Designing a minibinder against a MerR family transcriptional regulator

The surface targeted here poses a mixed chemical problem. Aromatic and aliphatic side chains offer grease to bury, but they sit among lysines and arginines on one side and a glutamate on another. A binder has to cover the nonpolar parts while placing charges of the right sign around them. The target is a MerR family transcriptional regulator from Chloroflexota, a member of a family of DNA-binding proteins that control gene expression, and the binder is a 65-residue helical minibinder. The structures and the effects described here all came from a prediction model, and none has been confirmed by experiment.

Target sequence: MYLTMQEVAELTGISAYTIRFYEKSGILPRIERSESGIRRFSEADVACLRYIADFKKTGMALEDIAPLIAEISRYGCILNKYEQGEATEQSVIKRYQLLREQQQRLLEQRENLDRMLAEVGRKLERYERHFAAQSALAASGASAKESIER
Starting binder sequence: GPPTFREILAIFRQAVAEGKTRDELLALLRKIAKQLLADDDDPDNDVEGVARAMLQFLEETVAKQ

Structure prediction before any mutation:
Amino acid sequence: MYLTMQEVAELTGISAYTIRFYEKSGILPRIERSESGIRRFSEADVACLRYIADFKKTGMALEDIAPLIAEISRYGCILNKYEQGEATEQSVIKRYQLLREQQQRLLEQRENLDRMLAEVGRKLERYERHFAAQSALAASGASAKESIER
Amino acid sequence: GPPTFREILAIFRQAVAEGKTRDELLALLRKIAKQLLADDDDPDNDVEGVARAMLQFLEETVAKQ
């Protein structure tokens, strides 16, 4: 199933202008065109756009996002290029080091998020205890009121 | 050929470091967008719209770094 530019922009929240920039600058692979020249976006193309947006949210440098998208989408996987004689062993090592660095940064961000979630959870637990106490007081007052009215 | 994303980012970073105004950055990005769209006969291509999207994207990216 293929989507138009307008449908993809609506689905992803990424403007058509930004999507054109990504395609033309090489962050995104060239999008398939119909015989009439209209872009036909695949599900894989939409997934790439969502990955770009997600990596941006982590604060990842743009120069690091492009090679990750190439690896994820496989259109620029360096090992495939090496097997085809289009990349050197040095370029494979460099790509590996980039991916390892980005993995480590993402793991650190996950740890930071886990700590923040734990702190928020402790705060919510205190509020939940307060609400439980208020409910117990309301129930106790209702019971006392019922006894008096008998 | 047209500049790659890495080349565009380097050009933008240098222009920001040189103290270019937002209008000057946009003018620079119009030139780049024109190059990016030169070989594309897509009737929906809009050099100004792409340049403004590039500016917004690049500003957000540089600010986070």

In the starting model, helix 1 of the binder placed Phe5 against the target's Phe21, Ile27 and Leu62, with Leu9 and Arg13 near the target's Glu63. Leu36 on helix 2 covered the target's Lys24. The acidic loop that followed faced the target's Arg33 and Arg39, and its Asp46 hydrogen-bonded to the target's Tyr17. Helix 3 ran from Val50, against that same tyrosine, to Phe57 and Glu60, near the target's Lys56. This was the first parent.

The first mutant combined F5L on helix 1, D46E in the loop and F57Y on helix 3. Basically, the three edits together were predicted to push binding nowhere, and the parent stayed. Leu5 kept the backbone hydrogen bond to the target's Ser25 but touched less of the nonpolar surface, Glu46 still hydrogen-bonded to Tyr17, and Tyr57 still lay against Lys56 and Leu62. The likely reason is that each edit was conservative in chemistry.

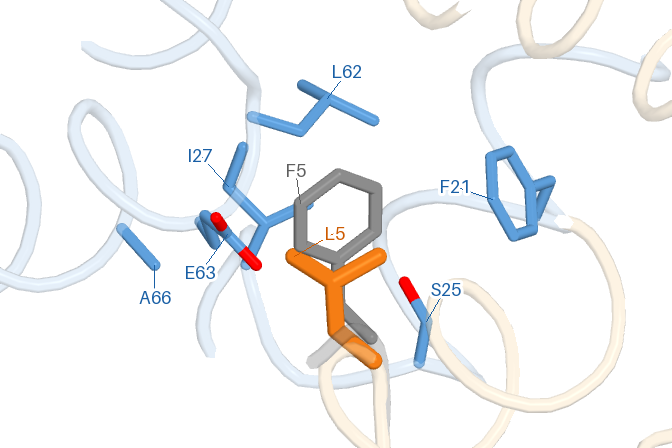
Close-up of F5L, with the old side chain in gray, the new one in orange and the target's Phe21, Ser25, Ile27, Leu62, Glu63 and Ala66 in blue. Dashes in these pictures mark polar contacts in a single prediction; only those that persist from model to model count as bonds in the text.

The next mutant carried V50N and E60Q on helix 3 and Q65D at the C-terminal end. Predicted annotation for the trio: affinity-reducing, so the parent was kept. Val50 had rested on the target's Tyr17 and Glu60 had paired with Lys56, while Gln65 was only near Ala61. The model no longer placed the mutant with confidence. Asn is polar where Val was greasy, and Gln lacks the charge to pair with a lysine; either could have contributed.

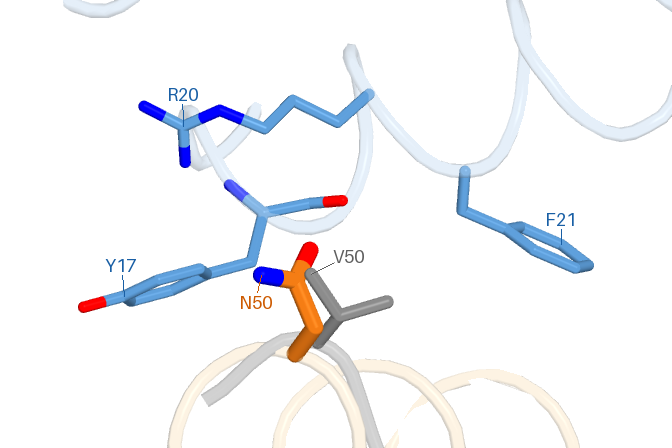
Close-up of V50N with the target's Tyr17, Arg20 and Phe21.

Another mutant joined R13S on helix 1, D42Y in the acidic loop and G49N at the start of helix 3. It looked like a worse binder than the parent in the predictions, and was dropped. Arg13 had formed a salt bridge with the target's Glu63 and Asp42 one with Arg39, while Gly49 only approached Tyr17. No reliable pose came back. Ser and Tyr carry no charge to replace those pairings, which may be the cause, though the edits were not separated.

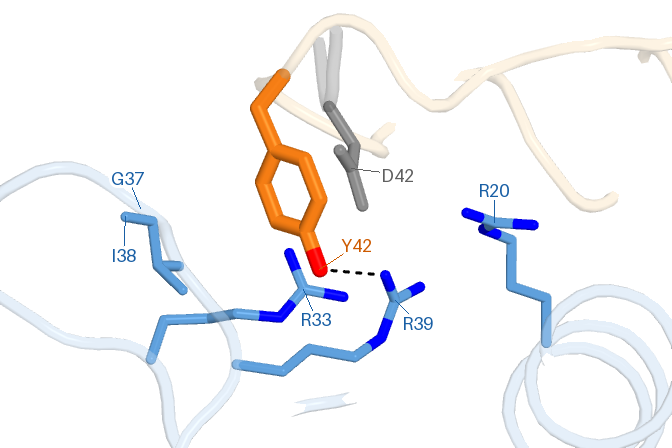
Close-up of D42Y with the target's Arg20, Arg33, Gly37, Ile38 and Arg39.

A single edit, T61D, came next, near the end of helix 3. Under T61D, binding to the target was predicted to be far better, and the edit was carried forward into a new parent. Thr61 had been only marginally close to the target's Leu62; Asp61 settled against it, and the binder's Ala53 also reached the target's Thr18. Those small gains do not account for so large an effect.

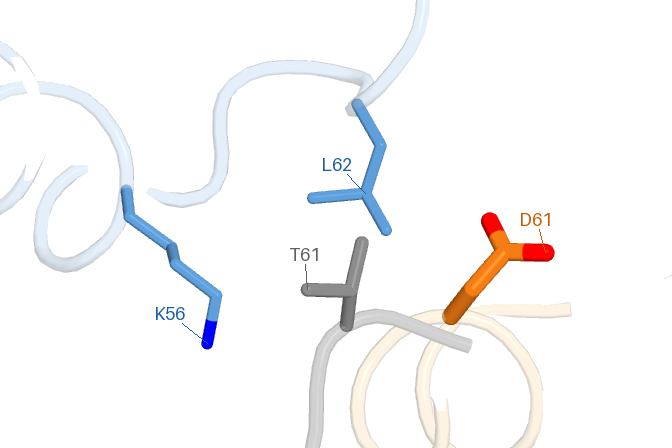
Close-up of T61D with the target's Lys56 and Leu62.

Q65S then changed the binder's C-terminal residue alone. Basically, it was predicted to push binding nowhere, and the parent stood. Neither Gln65 nor Ser65 held a steady contact with the target, so there was probably little to lose.

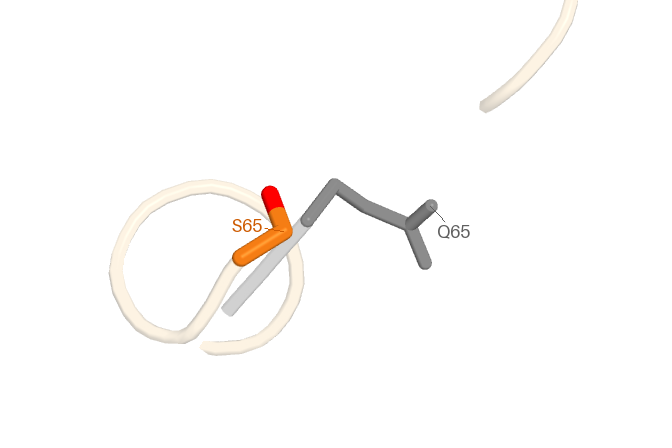
Close-up of Q65S, where no target residue is close enough to be drawn.

The following mutant brought together L36V on helix 2, D42S in the loop and L58M on helix 3. Predicted annotation for the set: strongly affinity-reducing, and the parent was retained. In that parent, Leu36 covered the target's Lys24, Asp42 paired with Arg20 and Arg39, and Leu58 sat at the margin of Leu62. The mutant's placement was not trustworthy. Losing the negative charge at position 42, opposite two arginines, is one plausible cause among three edits.

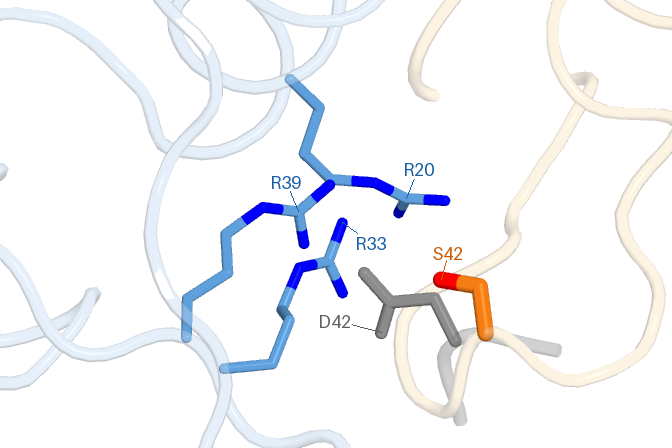
Close-up of D42S with the target's Arg20, Arg33 and Arg39.

P3F, near the N-terminus, was combined with L9H on helix 1 and E60V on helix 3. The triple mutant looked like a far worse binder than the parent, by prediction, and went no further. Phe3 stayed as peripheral as Pro3 had been, near the target's Lys24 and Ser25. His9 kept its contact with Glu63 but lost Leu62, and Val60 could not replace the salt bridge to Lys56. New contacts from the binder's Phe5 and Asp61 evidently did not compensate. The lost charge pair and lost nonpolar contact both fit the result, without showing which mattered more.

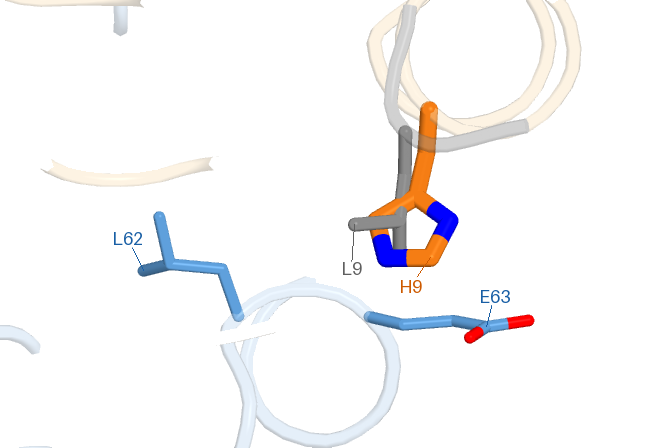
Close-up of L9H with the target's Leu62 and Glu63.

L36P was tried alone on helix 2. Under L36P, binding to the target was predicted to be far worse, so Leu36 remained. The contact with the target's Lys24 could no longer be placed with confidence. Proline tends to disrupt helices, which probably hurt here.

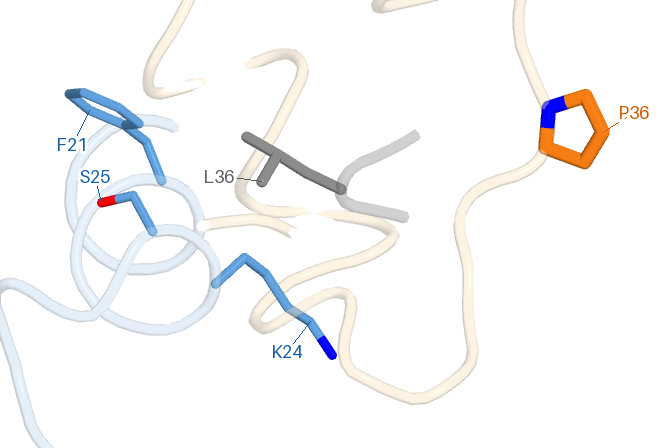
Close-up of L36P, laid onto the earlier design's pose, with the target's Phe21, Lys24 and Ser25.

F5L returned, this time with D44W and D46I in the loop. Basically, the combination was predicted to push binding sharply downward, and the parent was unchanged. Phe5 had its nonpolar contacts, Asp44 made a backbone hydrogen bond to the target's Arg20, and Asp46 hydrogen-bonded to Tyr17; none was placed reliably in the mutant. Because F5L had been tolerated in earlier company, suspicion falls more on the loop, where both edits removed negative charge, but the parent had since changed and the edits were not isolated.

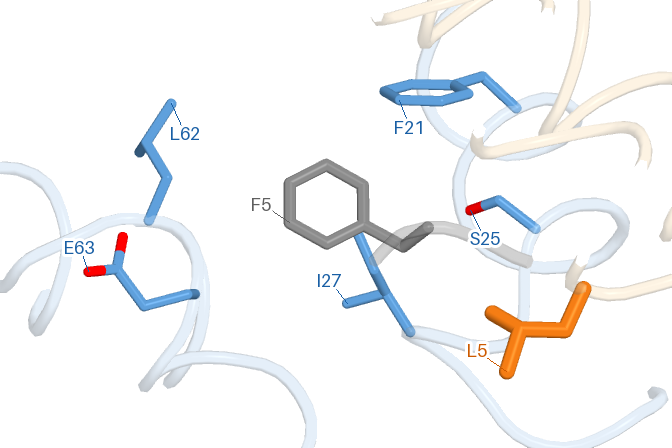
Close-up of F5L, laid onto the earlier design's pose, with the target's Phe21, Ser25, Ile27, Leu62 and Glu63.

L36W put a large aromatic ring at the helix 2 position. Predicted annotation for L36W: strongly affinity-reducing, and Leu36 stayed in the parent. The model lost its confident placement against the target's Lys24. Trp is nonpolar too, so its greater bulk is the likelier problem.

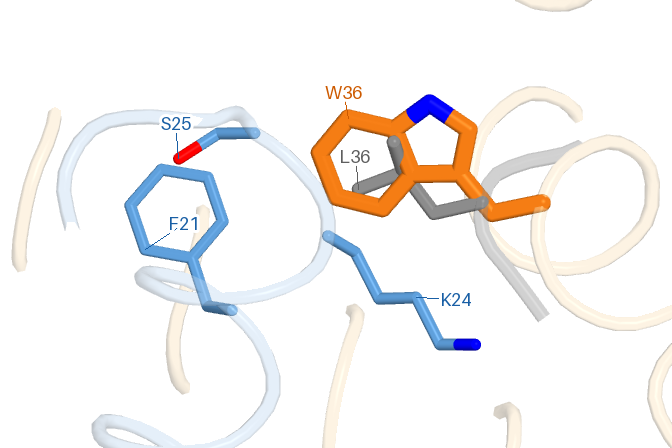
Close-up of L36W with the target's Phe21, Lys24 and Ser25.

L58Q changed a single helix 3 residue. The L58Q variant looked like a far worse binder than the parent in the predictions, and was not kept. Leu58 had only skirted the target's Leu62, and Gln58 had no dependable pose. A polar side chain may suit this greasy spot poorly, but so slight a contact does not explain the size of the drop.

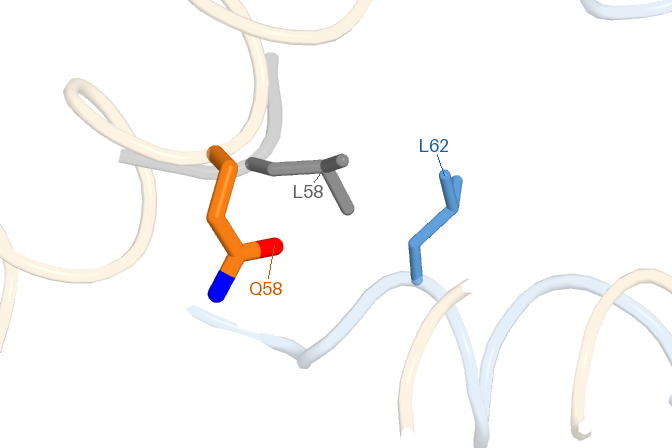
Close-up of L58Q with the target's Leu62.

D40R and D44Q in the loop were paired with A53M on helix 3. Under these three edits, binding to the target was predicted to be far worse, and the parent held. Asp40 had paired with the target's Lys24, Arg33 and Arg39, Asp44 had its backbone hydrogen bond to Arg20, and Ala53 fitted against Tyr17 and Thr18. No confident arrangement survived. Arg40 would set positive charge against positive charge, a likely contributor, while the larger Met53 may also have been at fault.

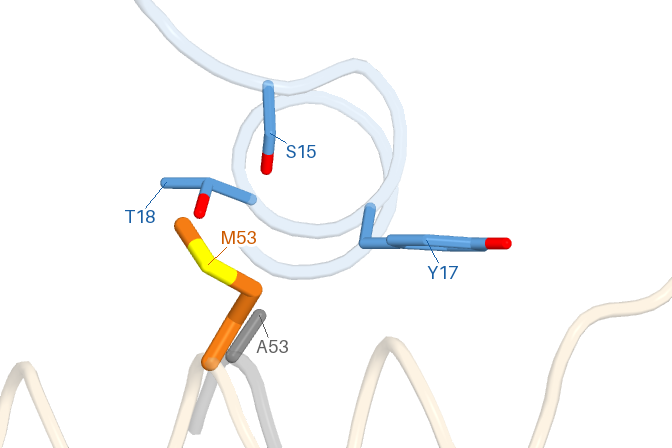
Close-up of A53M, laid onto the earlier design's pose, with the target's Ser15, Tyr17 and Thr18.

L9A trimmed one helix 1 side chain. Basically, it was predicted to push binding strongly downward, and Leu9 was retained. Leu9 had lain against the target's Leu62 and Glu63; Ala9 only grazed Glu63. The shorter side chain probably gave up too much nonpolar contact.

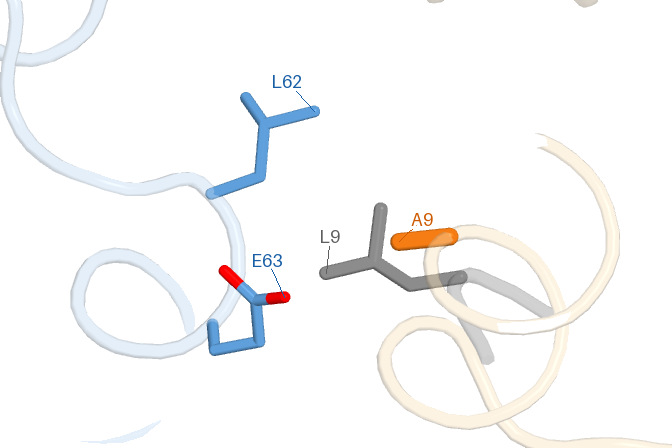
Close-up of L9A with the target's Leu62 and Glu63.

The next mutant held Q35E on helix 2, with F57E and K64A on helix 3. Predicted annotation for the three together: affinity-enhancing, a plain gain, and all three were carried forward. Residue 35 had no steady target contact before or after. Phe57 had packed against the target's Phe21, Tyr22, Lys56 and Leu62; Glu57 gave up Leu62 but gained a salt bridge with Lys56 and a hydrogen bond to Tyr22. Ala64 now rested on Ala61, and Asp61's side chain hydrogen-bonded to the backbone of Leu62 and Glu63. The new charge pair with Lys56 is an attractive explanation, but no variant isolated it.

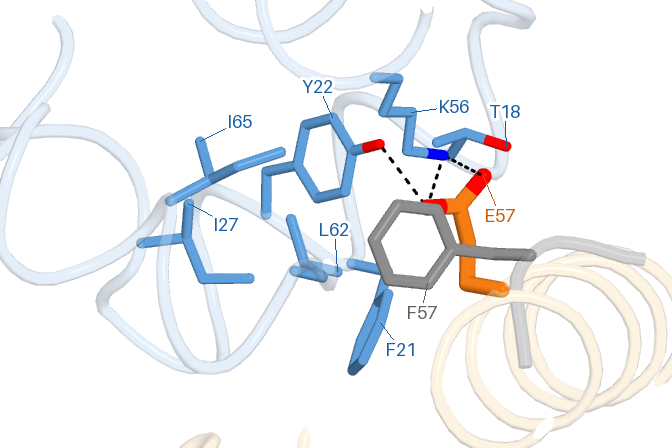
Close-up of F57E with the target's Thr18, Phe21, Tyr22, Ile27, Lys56, Leu62 and Ile65.

L9K, L36Q and D46W then altered helix 1, helix 2 and the loop at once. The mutant looked like a far worse binder than the new parent, by prediction, and was set aside. The contacts of Leu9 with the target's Glu63, Leu36 with Lys24 and Asp46 with Tyr17 all lost their confident placement. Lys9 might have been expected to attract Glu63, yet any such benefit did not rescue the set. Two nonpolar side chains and one acid were lost together, so the blame cannot be divided.

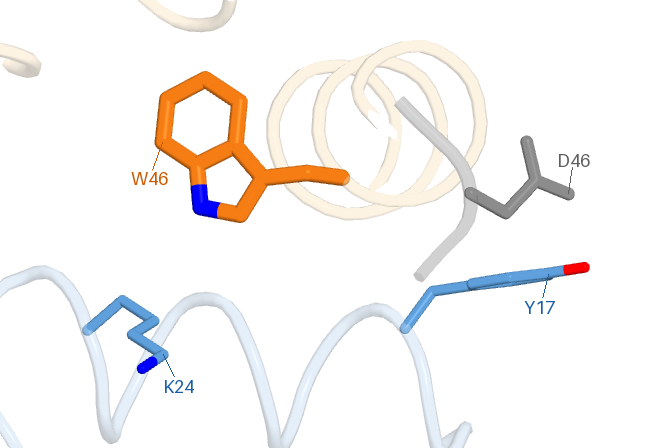
Close-up of D46W, laid onto the earlier design's pose, with the target's Tyr17 and Lys24.

I8M was a lone edit on helix 1. Under I8M, binding to the target was predicted to be worse, and Ile8 stayed. Ile8 had been only peripheral to the target's Phe21 and Ser25, whereas Met8 packed against both. Elsewhere, the binder's Asp39 lost its salt bridge with Lys24. That loss may matter, but the local contacts alone would not have suggested a decline.

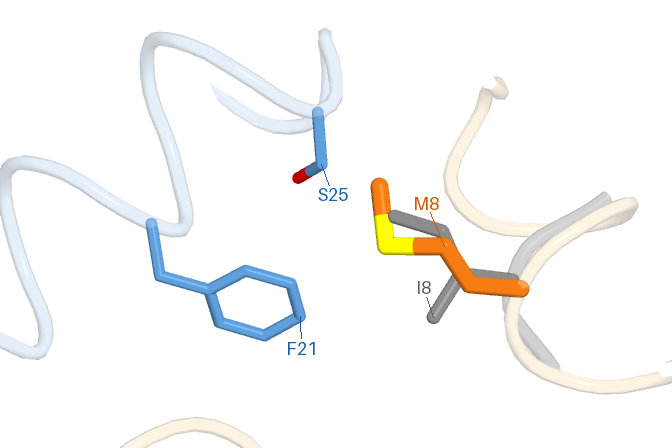
Close-up of I8M with the target's Phe21 and Ser25.

D61K reversed the charge at a position already edited. Basically, it was predicted to push binding downward, and Asp61 was kept. Asp61 had hydrogen-bonded to the backbone of the target's Leu62 and Glu63, despite lying near the like-charged Glu63 side chain. Lys61 found no steady contact, and the neighboring contacts of the binder's Ala64 and Gln65 disappeared as well. Losing those hydrogen bonds probably outweighed any relief from the like charge.

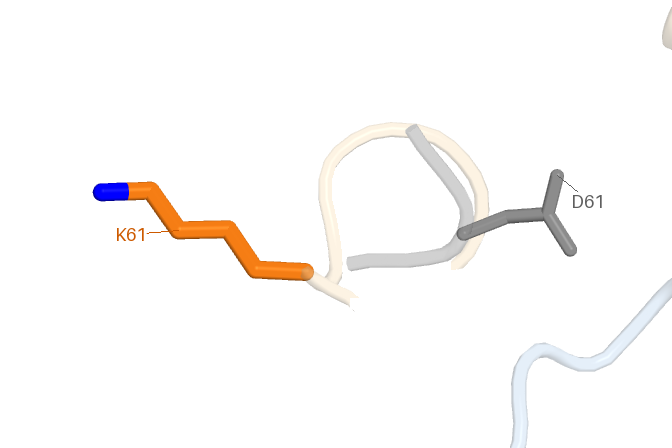
Close-up of D61K, with the old binder laid onto the new pose and no target residue close enough to be drawn.

F5N on helix 1, D46Y in the loop and A64Y on helix 3 were tested together. Predicted annotation for the trio: strongly affinity-reducing, and the parent was left as it was. Phe5's nonpolar contacts, Asp46's hydrogen bond to the target's Tyr17 and Ala64's contact with Ala61 were all without a reliable counterpart. Polar Asn in place of Phe is a plausible weakness, though the other two edits could share the blame.

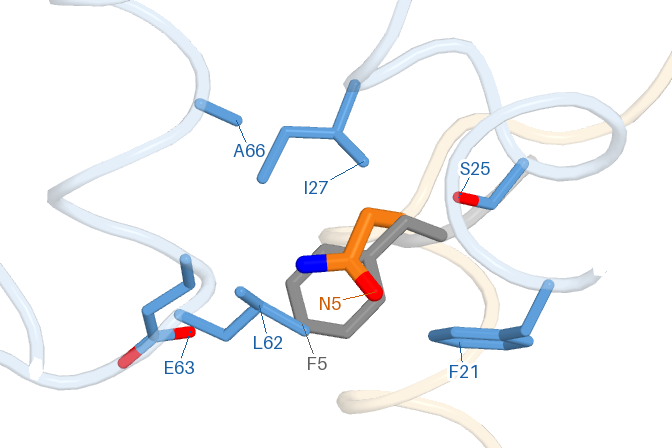
Close-up of F5N with the target's Phe21, Ser25, Ile27, Leu62, Glu63 and Ala66.

The best design overall was therefore the parent carrying T61D, Q35E, F57E and K64A, predicted to bind far better than the starting binder.

Final binder sequence: GPPTFREILAIFRQAVAEGKTRDELLALLRKIAKELLADDDDPDNDVEGVARAMLQELEEDVAAQ

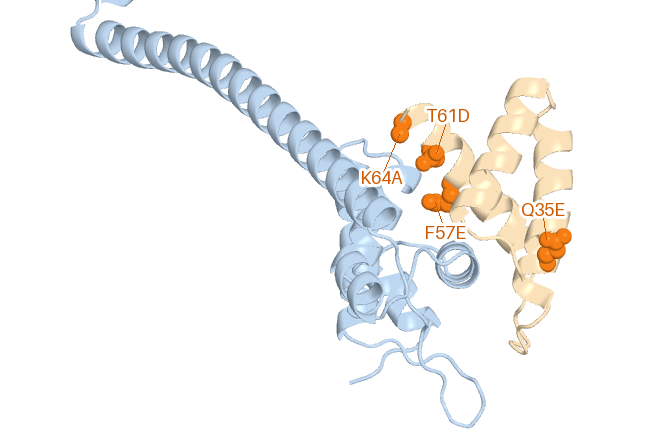
The whole final complex, with the target in pale blue, the binder in pale orange and the side chains that differ from the start as orange spheres.

For this target, the predictions favored a binder that buries a few nonpolar side chains and surrounds them with matched charge. Leu9 and Leu36 had the clearest support, since single edits at each were predicted to be costly: position 9 needs more than an alanine, and position 36 took neither proline nor tryptophan. Position 5 seems to want a nonpolar residue against the target's Phe21, Ile27 and Leu62; Leu was tolerated in one combination, while Asn appeared only in a losing one. Ile8 and Leu58 were also best left alone, though their contacts explain little.

Opposite the target's Lys24, Arg20, Arg33 and Arg39, the predictions favored keeping the acids at positions 40 and 42, with the caution that their replacements always came with other edits. Asp46 belongs with them, facing Tyr17; Glu was tolerated there in company, and the uncharged replacements all sat in losing sets. On helix 3, Asp61 was supported by edits in both directions, Glu57 and Glu60 suit Lys56, and small or modest nonpolar residues at 50 and 53 fit Tyr17, although only position 61 was tested alone. Arg13 is the sensible partner for Glu63, on similarly shared evidence. Position 65 accepted Ser without predicted cost. What to avoid, on these predictions, is positive charge facing the basic patch, lost acids in the loop, and a helix breaker or extra bulk at position 36.